Client: What surface of the target does this nanobody cover?

Consultant: A largely helical patch on a Rap1a immunity protein domain-containing protein from Acetobacteraceae. Every structure and binding outcome we discuss is computed, not measured.

Client: Here is the target: MKIARLLALGCVLAAGLPATHASAQRVSRMTGEQLGTLCTKPAGTGICDSYISGVADAGALDHLFVRNAEKDAKDVAAFCITPETPTADMRTKVVGWMKAHREGLSRPAGEVVFTALHESYPCGGGK

And the starting nanobody, numbered sequentially rather than by an antibody scheme: QVQLQESGGGLVQPGGSLRLSCAASGFTFSDNWMYWVRQAPEKGLEWVSVINLDVSTKYYADSVKGRFTVSRDNAKNTLYLQMNSLKPEDAAQYYCAKDDPDGSLFGWDVRGQGTQVTVSS

Backbone model:
Amino acid sequence: MKIARLLALGCVLAAGLPATHASAQRVSRMTGEQLGTLCTKPAGTGICDSYISGVADAGALDHLFVRNAEKDAKDVAAFCITPETPTADMRTKVVGWMKAHREGLSRPAGEVVFTALHESYPCGGGK
Amino acid sequence: QVQLQESGGGLVQPGGSLRLSCAASGFTFSDNWMYWVRQAPEKGLEWVSVINLDVSTKYYADSVKGRFTVSRDNAKNTLYLQMNSLKPEDAAQYYCAKDDPDGSLFGWDVRGQGTQVTVSS
């Protein structure tokens, strides 16, 4: 009984350091190519604009949450898009980015759009 | 018939400049995103630059950023590439292109003979 407890404690300590990699999170099932096809056709622009706006909103809200709820004033937004930015401007930037990075369009659409917005709407240097 | 004709290549010294032109016909030039691509000996096509319809959006390969400038004149159906501070690694056959006719994002419609850029060592 005492030897079995010590061995169990040793196994627990050894087993207590599993791989600490974050679990995979859901990123869109749709690929950047599939979204890009919608974005380049008149009939698909409504869906395209809704998707891009959703990513833009999520990025802005995530930054606001980290700053306010986590008390991290040093957090930097992934992209800086003004409220006055037309949706068509975002679509043009995302489509342009896709045309410049065709080899990467097999990746999830959410990753593609996020990266395109990050590169197209950089946050300025700190004051 | 879609036609793309490149010109303006030549031999330059390192650090030199060239301006390439692409004359387009047989399609509505002003409705198309336009590209520059290049091919060095024994290599595949390498994307260089893209420009949208109204010039509001331009992108460049990392290897040419800050040195090359793409532009277009929709009234003349002409695409341009201003190449400054040329390096030996920029030596290639340069082609202009448009999107594939089927609207795919995976291909360029390359029709011209290209124009040779040679940078002396």

How do they meet?

Consultant: Binder Trp33 in CDR1, Tyr59 in CDR2 and framework Trp47 lie along the target helix from Thr92 to Ala100. Binder Tyr35 hydrogen-bonds to target Lys99 and Arg102. CDR3 also engages those basic residues and reaches across to target Glu33 and Gly36.

Client: For binding, is W33P/S104G an upgrade or a downgrade?

Consultant: A large predicted downgrade, so the parent, our best design so far, stays. Binder Trp33 covers target Thr92, Val95, Gly96 and Lys99, while Ser104 in CDR3 has no steady partner. The variant cannot be placed reliably. Proline probably cannot replace the broad indole ring, though this step does not separate the changes.

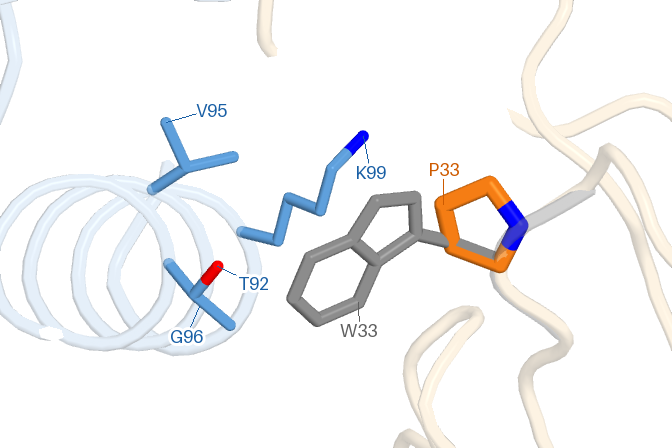
W33P laid onto the parent's pose, with the old side chain gray, the new one orange, and target Thr92, Val95, Gly96 and Lys99 blue. In every panel, a dashed line is a polar contact in that particular model; the discussion ignores those that don't recur across predictions.

Client: Would Y59E/F106Y be worth keeping?

Consultant: No, predicted binding declines. Binder Tyr59 rests against target Gly96, Trp97 and Ala100, and hydrogen-bonds to Ser120 and the Lys93 backbone. Phe106 in CDR3 meets target Glu33 and Leu105. Both changes add polarity, but without a dependable pose I cannot apportion the loss.

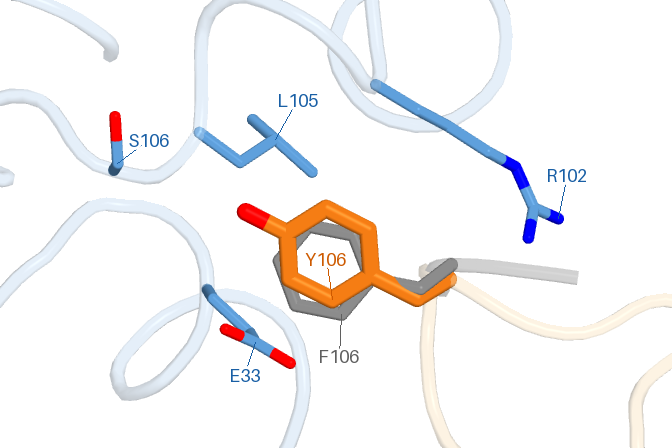
F106Y beside target Glu33, Arg102, Leu105 and Ser106.

Client: True or false: Y59V strengthens binding.

Consultant: False; modelled binding gets weaker, and the pose is uncertain. Valine is hydrophobic, but presumably too short to cover target Gly96, Trp97 and Ala100, and it has no hydroxyl for hydrogen bonding.

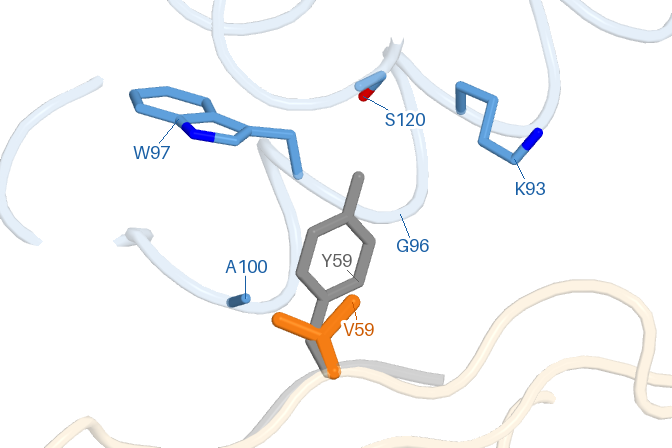
Y59V laid onto the parent's pose, near target Lys93, Gly96, Trp97, Ala100 and Ser120.

Client: Before I put Y59K on the order sheet, does it hurt binding?

Consultant: Yes, predicted binding suffers, with no trustworthy pose. Lysine has length but no flat face to lay on the helix. Alongside valine and glutamate, it suggests that this site prefers tyrosine's ring to a small side chain or either charge.

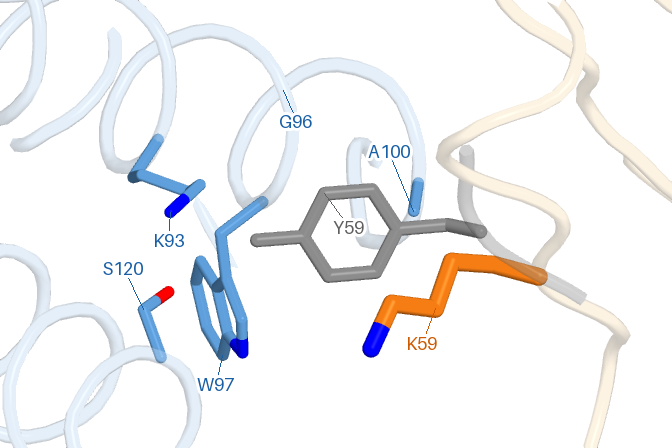
Y59K with target Lys93, Gly96, Trp97, Ala100 and Ser120.

Client: Does D99N cost us anything?

Consultant: Yes, a great deal of predicted binding. Asp99 in the binder's CDR3 forms salt bridges with target Lys99 and Arg102, whereas the variant finds no convincing position. Asparagine is similar in size but neutral, so the negative charge is probably what matters.

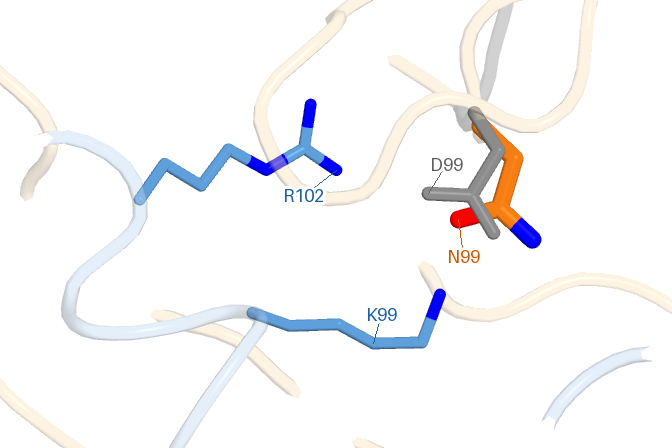
D99N laid onto the parent's pose, beside target Lys99 and Arg102.

Client: My colleague thinks S104G/L105I binds more poorly than the parent. What is your opinion?

Consultant: It is predicted to bind more strongly, and becomes the parent. Binder Leu105 touches target Gly36 and Met98, with a backbone hydrogen bond to Arg102. Ile105 gives up that bond but keeps the packing and extends it to target Glu33, Lys99 and Leu105. Binder Gly104 only grazes target Thr37. Isoleucine may fit better, or glycine may help the loop settle; neither gets sole credit.

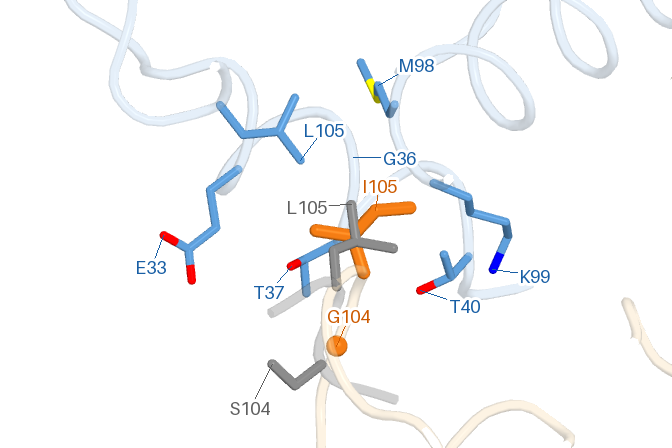
S104G/L105I among target Glu33, Gly36, Thr37, Thr40, Met98, Lys99 and Leu105.

Client: Is T57V an upgrade or a downgrade?

Consultant: A large upgrade in the predictions, and it is carried forward. Thr57 in CDR2 merely brushes target Thr92, Lys93 and Gly96, while valine settles against Lys93. Swapping a hydroxyl for a methyl plausibly suits the hydrocarbon stem of that lysine.

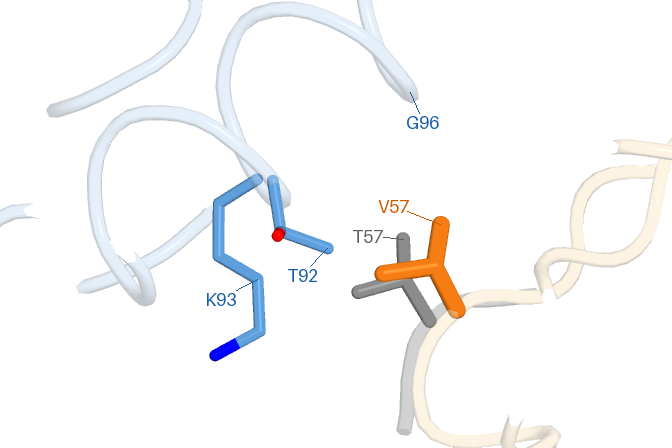
T57V beside target Thr92, Lys93 and Gly96.

Client: If we adopted W33E/G104Q, would it be worth keeping?

Consultant: No, computed binding falls sharply, and no reliable pose emerges. Glutamate puts a charge where binder Trp33 covers the helix, and glutamine adds bulk where binder Gly104 skims target Thr37 and Thr40. Either could be responsible.

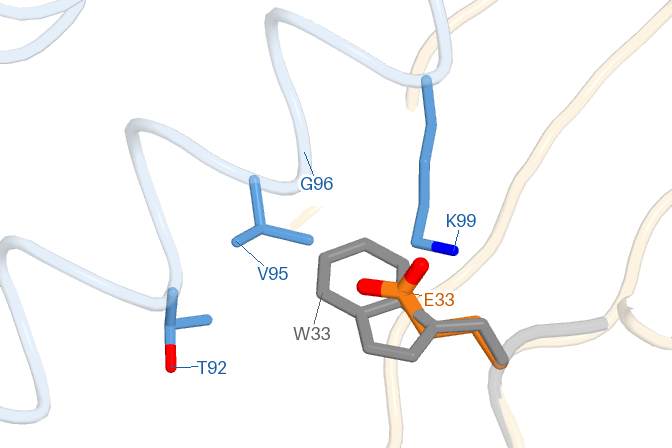
W33E laid onto the parent's pose, against target Thr92, Val95, Gly96 and Lys99.

Client: True or false: W33L/Y59F strengthens binding.

Consultant: False; it is predicted to be far weaker, with its placement unresolved. In this parent, binder Tyr59 lies against target Gly96, Trp97, Ala100 and His101. Phenylalanine retains a ring for that job, so I suspect the loss of binder Trp33 more, although the pairing leaves this unproven.

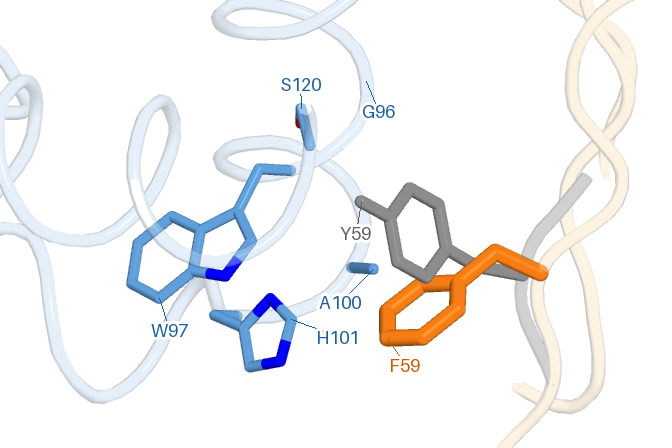
Y59F laid onto the parent's pose, near target Gly96, Trp97, Ala100, His101 and Ser120.

Client: Before I order F106I, does it hurt binding?

Consultant: No, it is predicted to help, and joins the parent. Binder Ile106 loses phenylalanine's contact with target Leu105, but still meets Glu33 and Arg102 and keeps the backbone hydrogen bond to Arg102. Next door, binder Ile105 gains contact with target Thr40 and a backbone hydrogen bond to Thr37. The smaller side chain may let the loop sit closer.

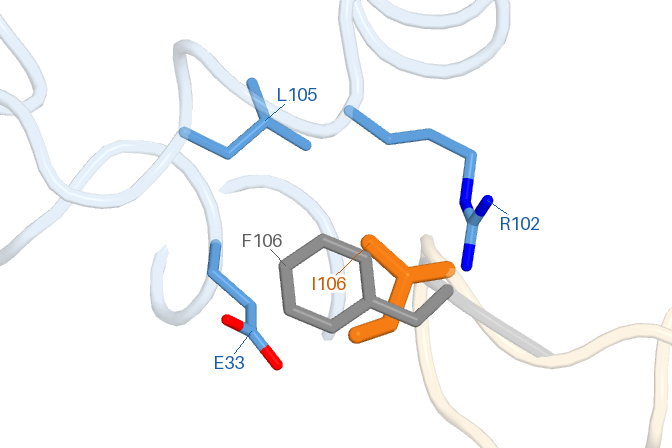
F106I with target Glu33, Arg102 and Leu105.

Client: Does I105T cost us anything?

Consultant: Yes, modelled binding drops. Binder Ile105 nestles among target Glu33, Gly36, Thr40, Met98, Lys99 and Leu105. Threonine keeps only Gly36 and loses the backbone bond to Thr37. It branches like isoleucine, but seems too small and polar to span these helices.

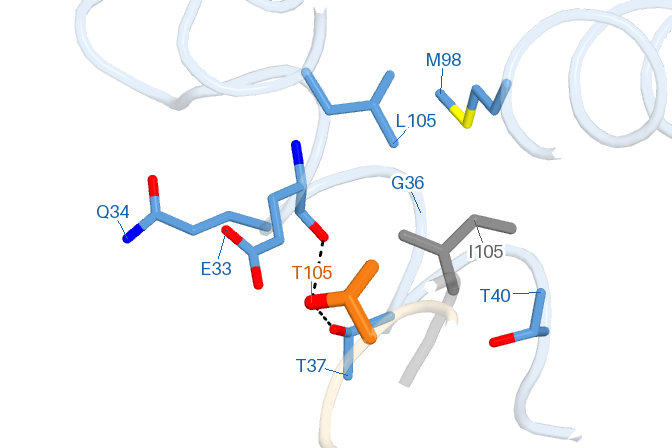
I105T among target Glu33, Gly36, Thr37, Thr40, Met98 and Leu105.

Client: My colleague expects D99I/I106L to bind more poorly than the parent. Do you agree?

Consultant: Yes, the prediction is far poorer, without a credible pose. Isoleucine cannot form binder Asp99's salt bridge to target Lys99, and leucine reshapes the side chain facing target Glu33 and Arg102. Given D99N, the lost charge is the likelier cause; leucine's own effect is unknown.

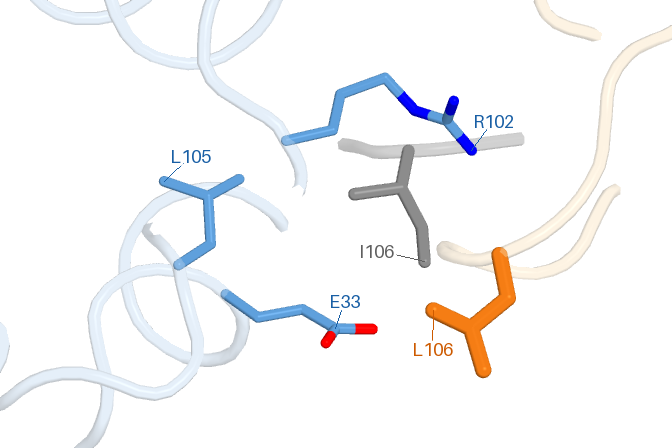
I106L laid onto the parent's pose, beside target Glu33, Arg102 and Leu105.

Client: Is I106F/W108F an upgrade or a downgrade?

Consultant: A predicted downgrade. Binder Phe106 regains target Leu105 but lacks the backbone bond to Arg102, while Phe108, also in CDR3, leans on that arginine as tryptophan does. Elsewhere, binder Val50 loses target Lys99, and binder Ile105 loses target Thr40. This fits the earlier preference for Ile106, so W108F cannot be judged separately.

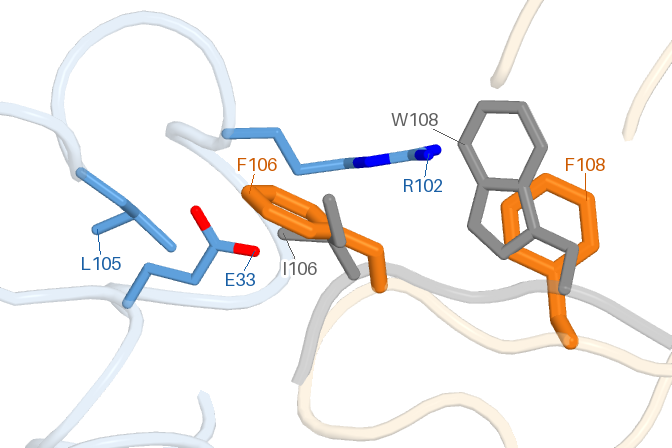
I106F/W108F with target Glu33, Arg102 and Leu105.

Client: Would V57H be worth keeping?

Consultant: No, computed binding declines. Histidine keeps valine's contact with target Lys93 and adds Thr92, but binder Val50 parts from target Lys99, and binder Tyr59 from target His101. The larger, more polar ring may nudge CDR2 out of place.

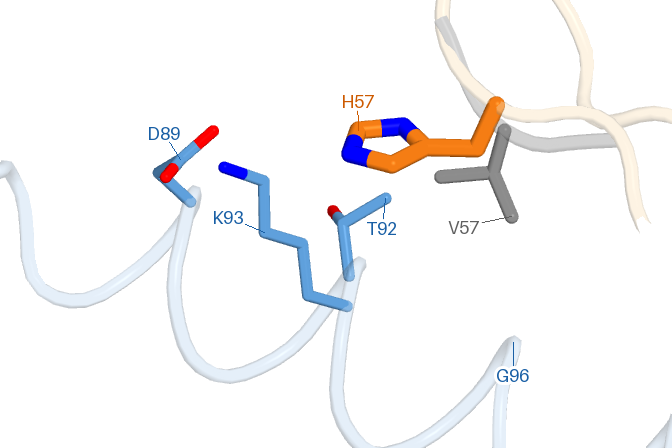
V57H near target Asp89, Thr92, Lys93 and Gly96.

Client: True or false: Y59L/D99A strengthens binding.

Consultant: False; predicted binding is far weaker. Binder Leu59 still touches target Gly96 and Ala100 but misses Trp97 and His101. Binder Ala99 scarcely reaches target Lys99, and the salt bridge is gone. Both losses probably contribute, judging by the earlier single changes.

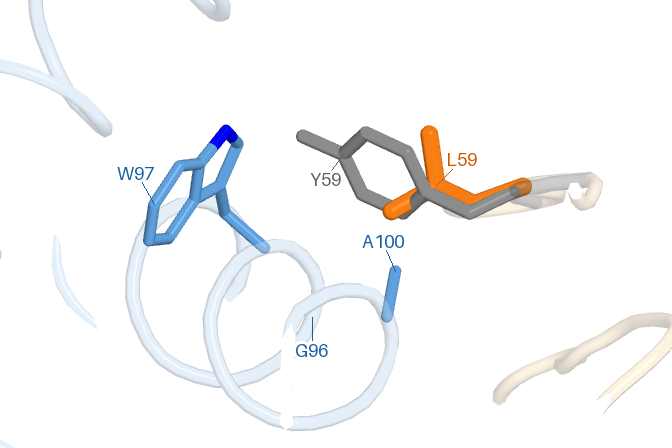
Y59L, with the parent laid onto the new pose, beside target Gly96, Trp97 and Ala100.

Client: Which design ranks highest overall?

Consultant: The one carrying T57V/S104G/L105I/F106I, predicted to bind far better than the start, with a confidently modelled interface: QVQLQESGGGLVQPGGSLRLSCAASGFTFSDNWMYWVRQAPEKGLEWVSVINLDVSVKYYADSVKGRFTVSRDNAKNTLYLQMNSLKPEDAAQYYCAKDDPDGGIIGWDVRGQGTQVTVSS

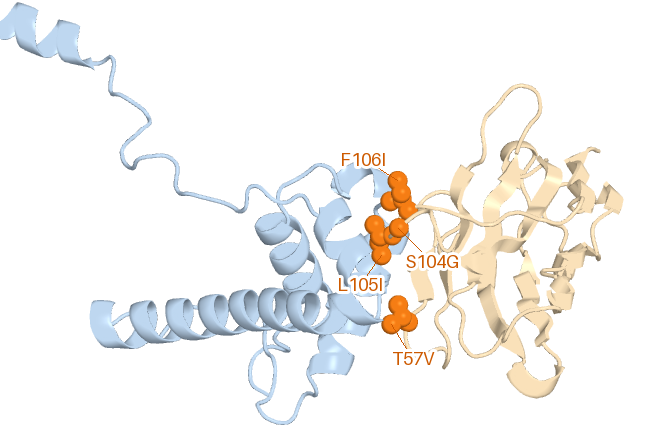
The whole final complex, with the target pale blue, the binder pale orange and side chains that differ from the start as orange spheres.

Client: So what does this target want from a binder?

Consultant: The predictions favor broad aromatic side chains, binder Trp33 and Tyr59, over the helix around target Gly96, although Trp33 is only ever changed alongside another residue. They also favor a negative charge at binder position 99, facing target Lys99, which binder Tyr35 hydrogen-bonds as well.

Around that core, they favor branched hydrophobic residues on the binder: Val57 against target Lys93, Ile105 between the helices bearing target Gly36 and Met98, and Ile106 beside target Glu33 and Arg102. Binder Gly104 accompanies these, though its own contribution is unresolved.

They argue against neutralizing binder Asp99, giving up the rings at 33 and 59, putting polar residues at 57 or 105, and restoring phenylalanine at 106. An extra local contact can be a poor trade when neighboring residues lose theirs.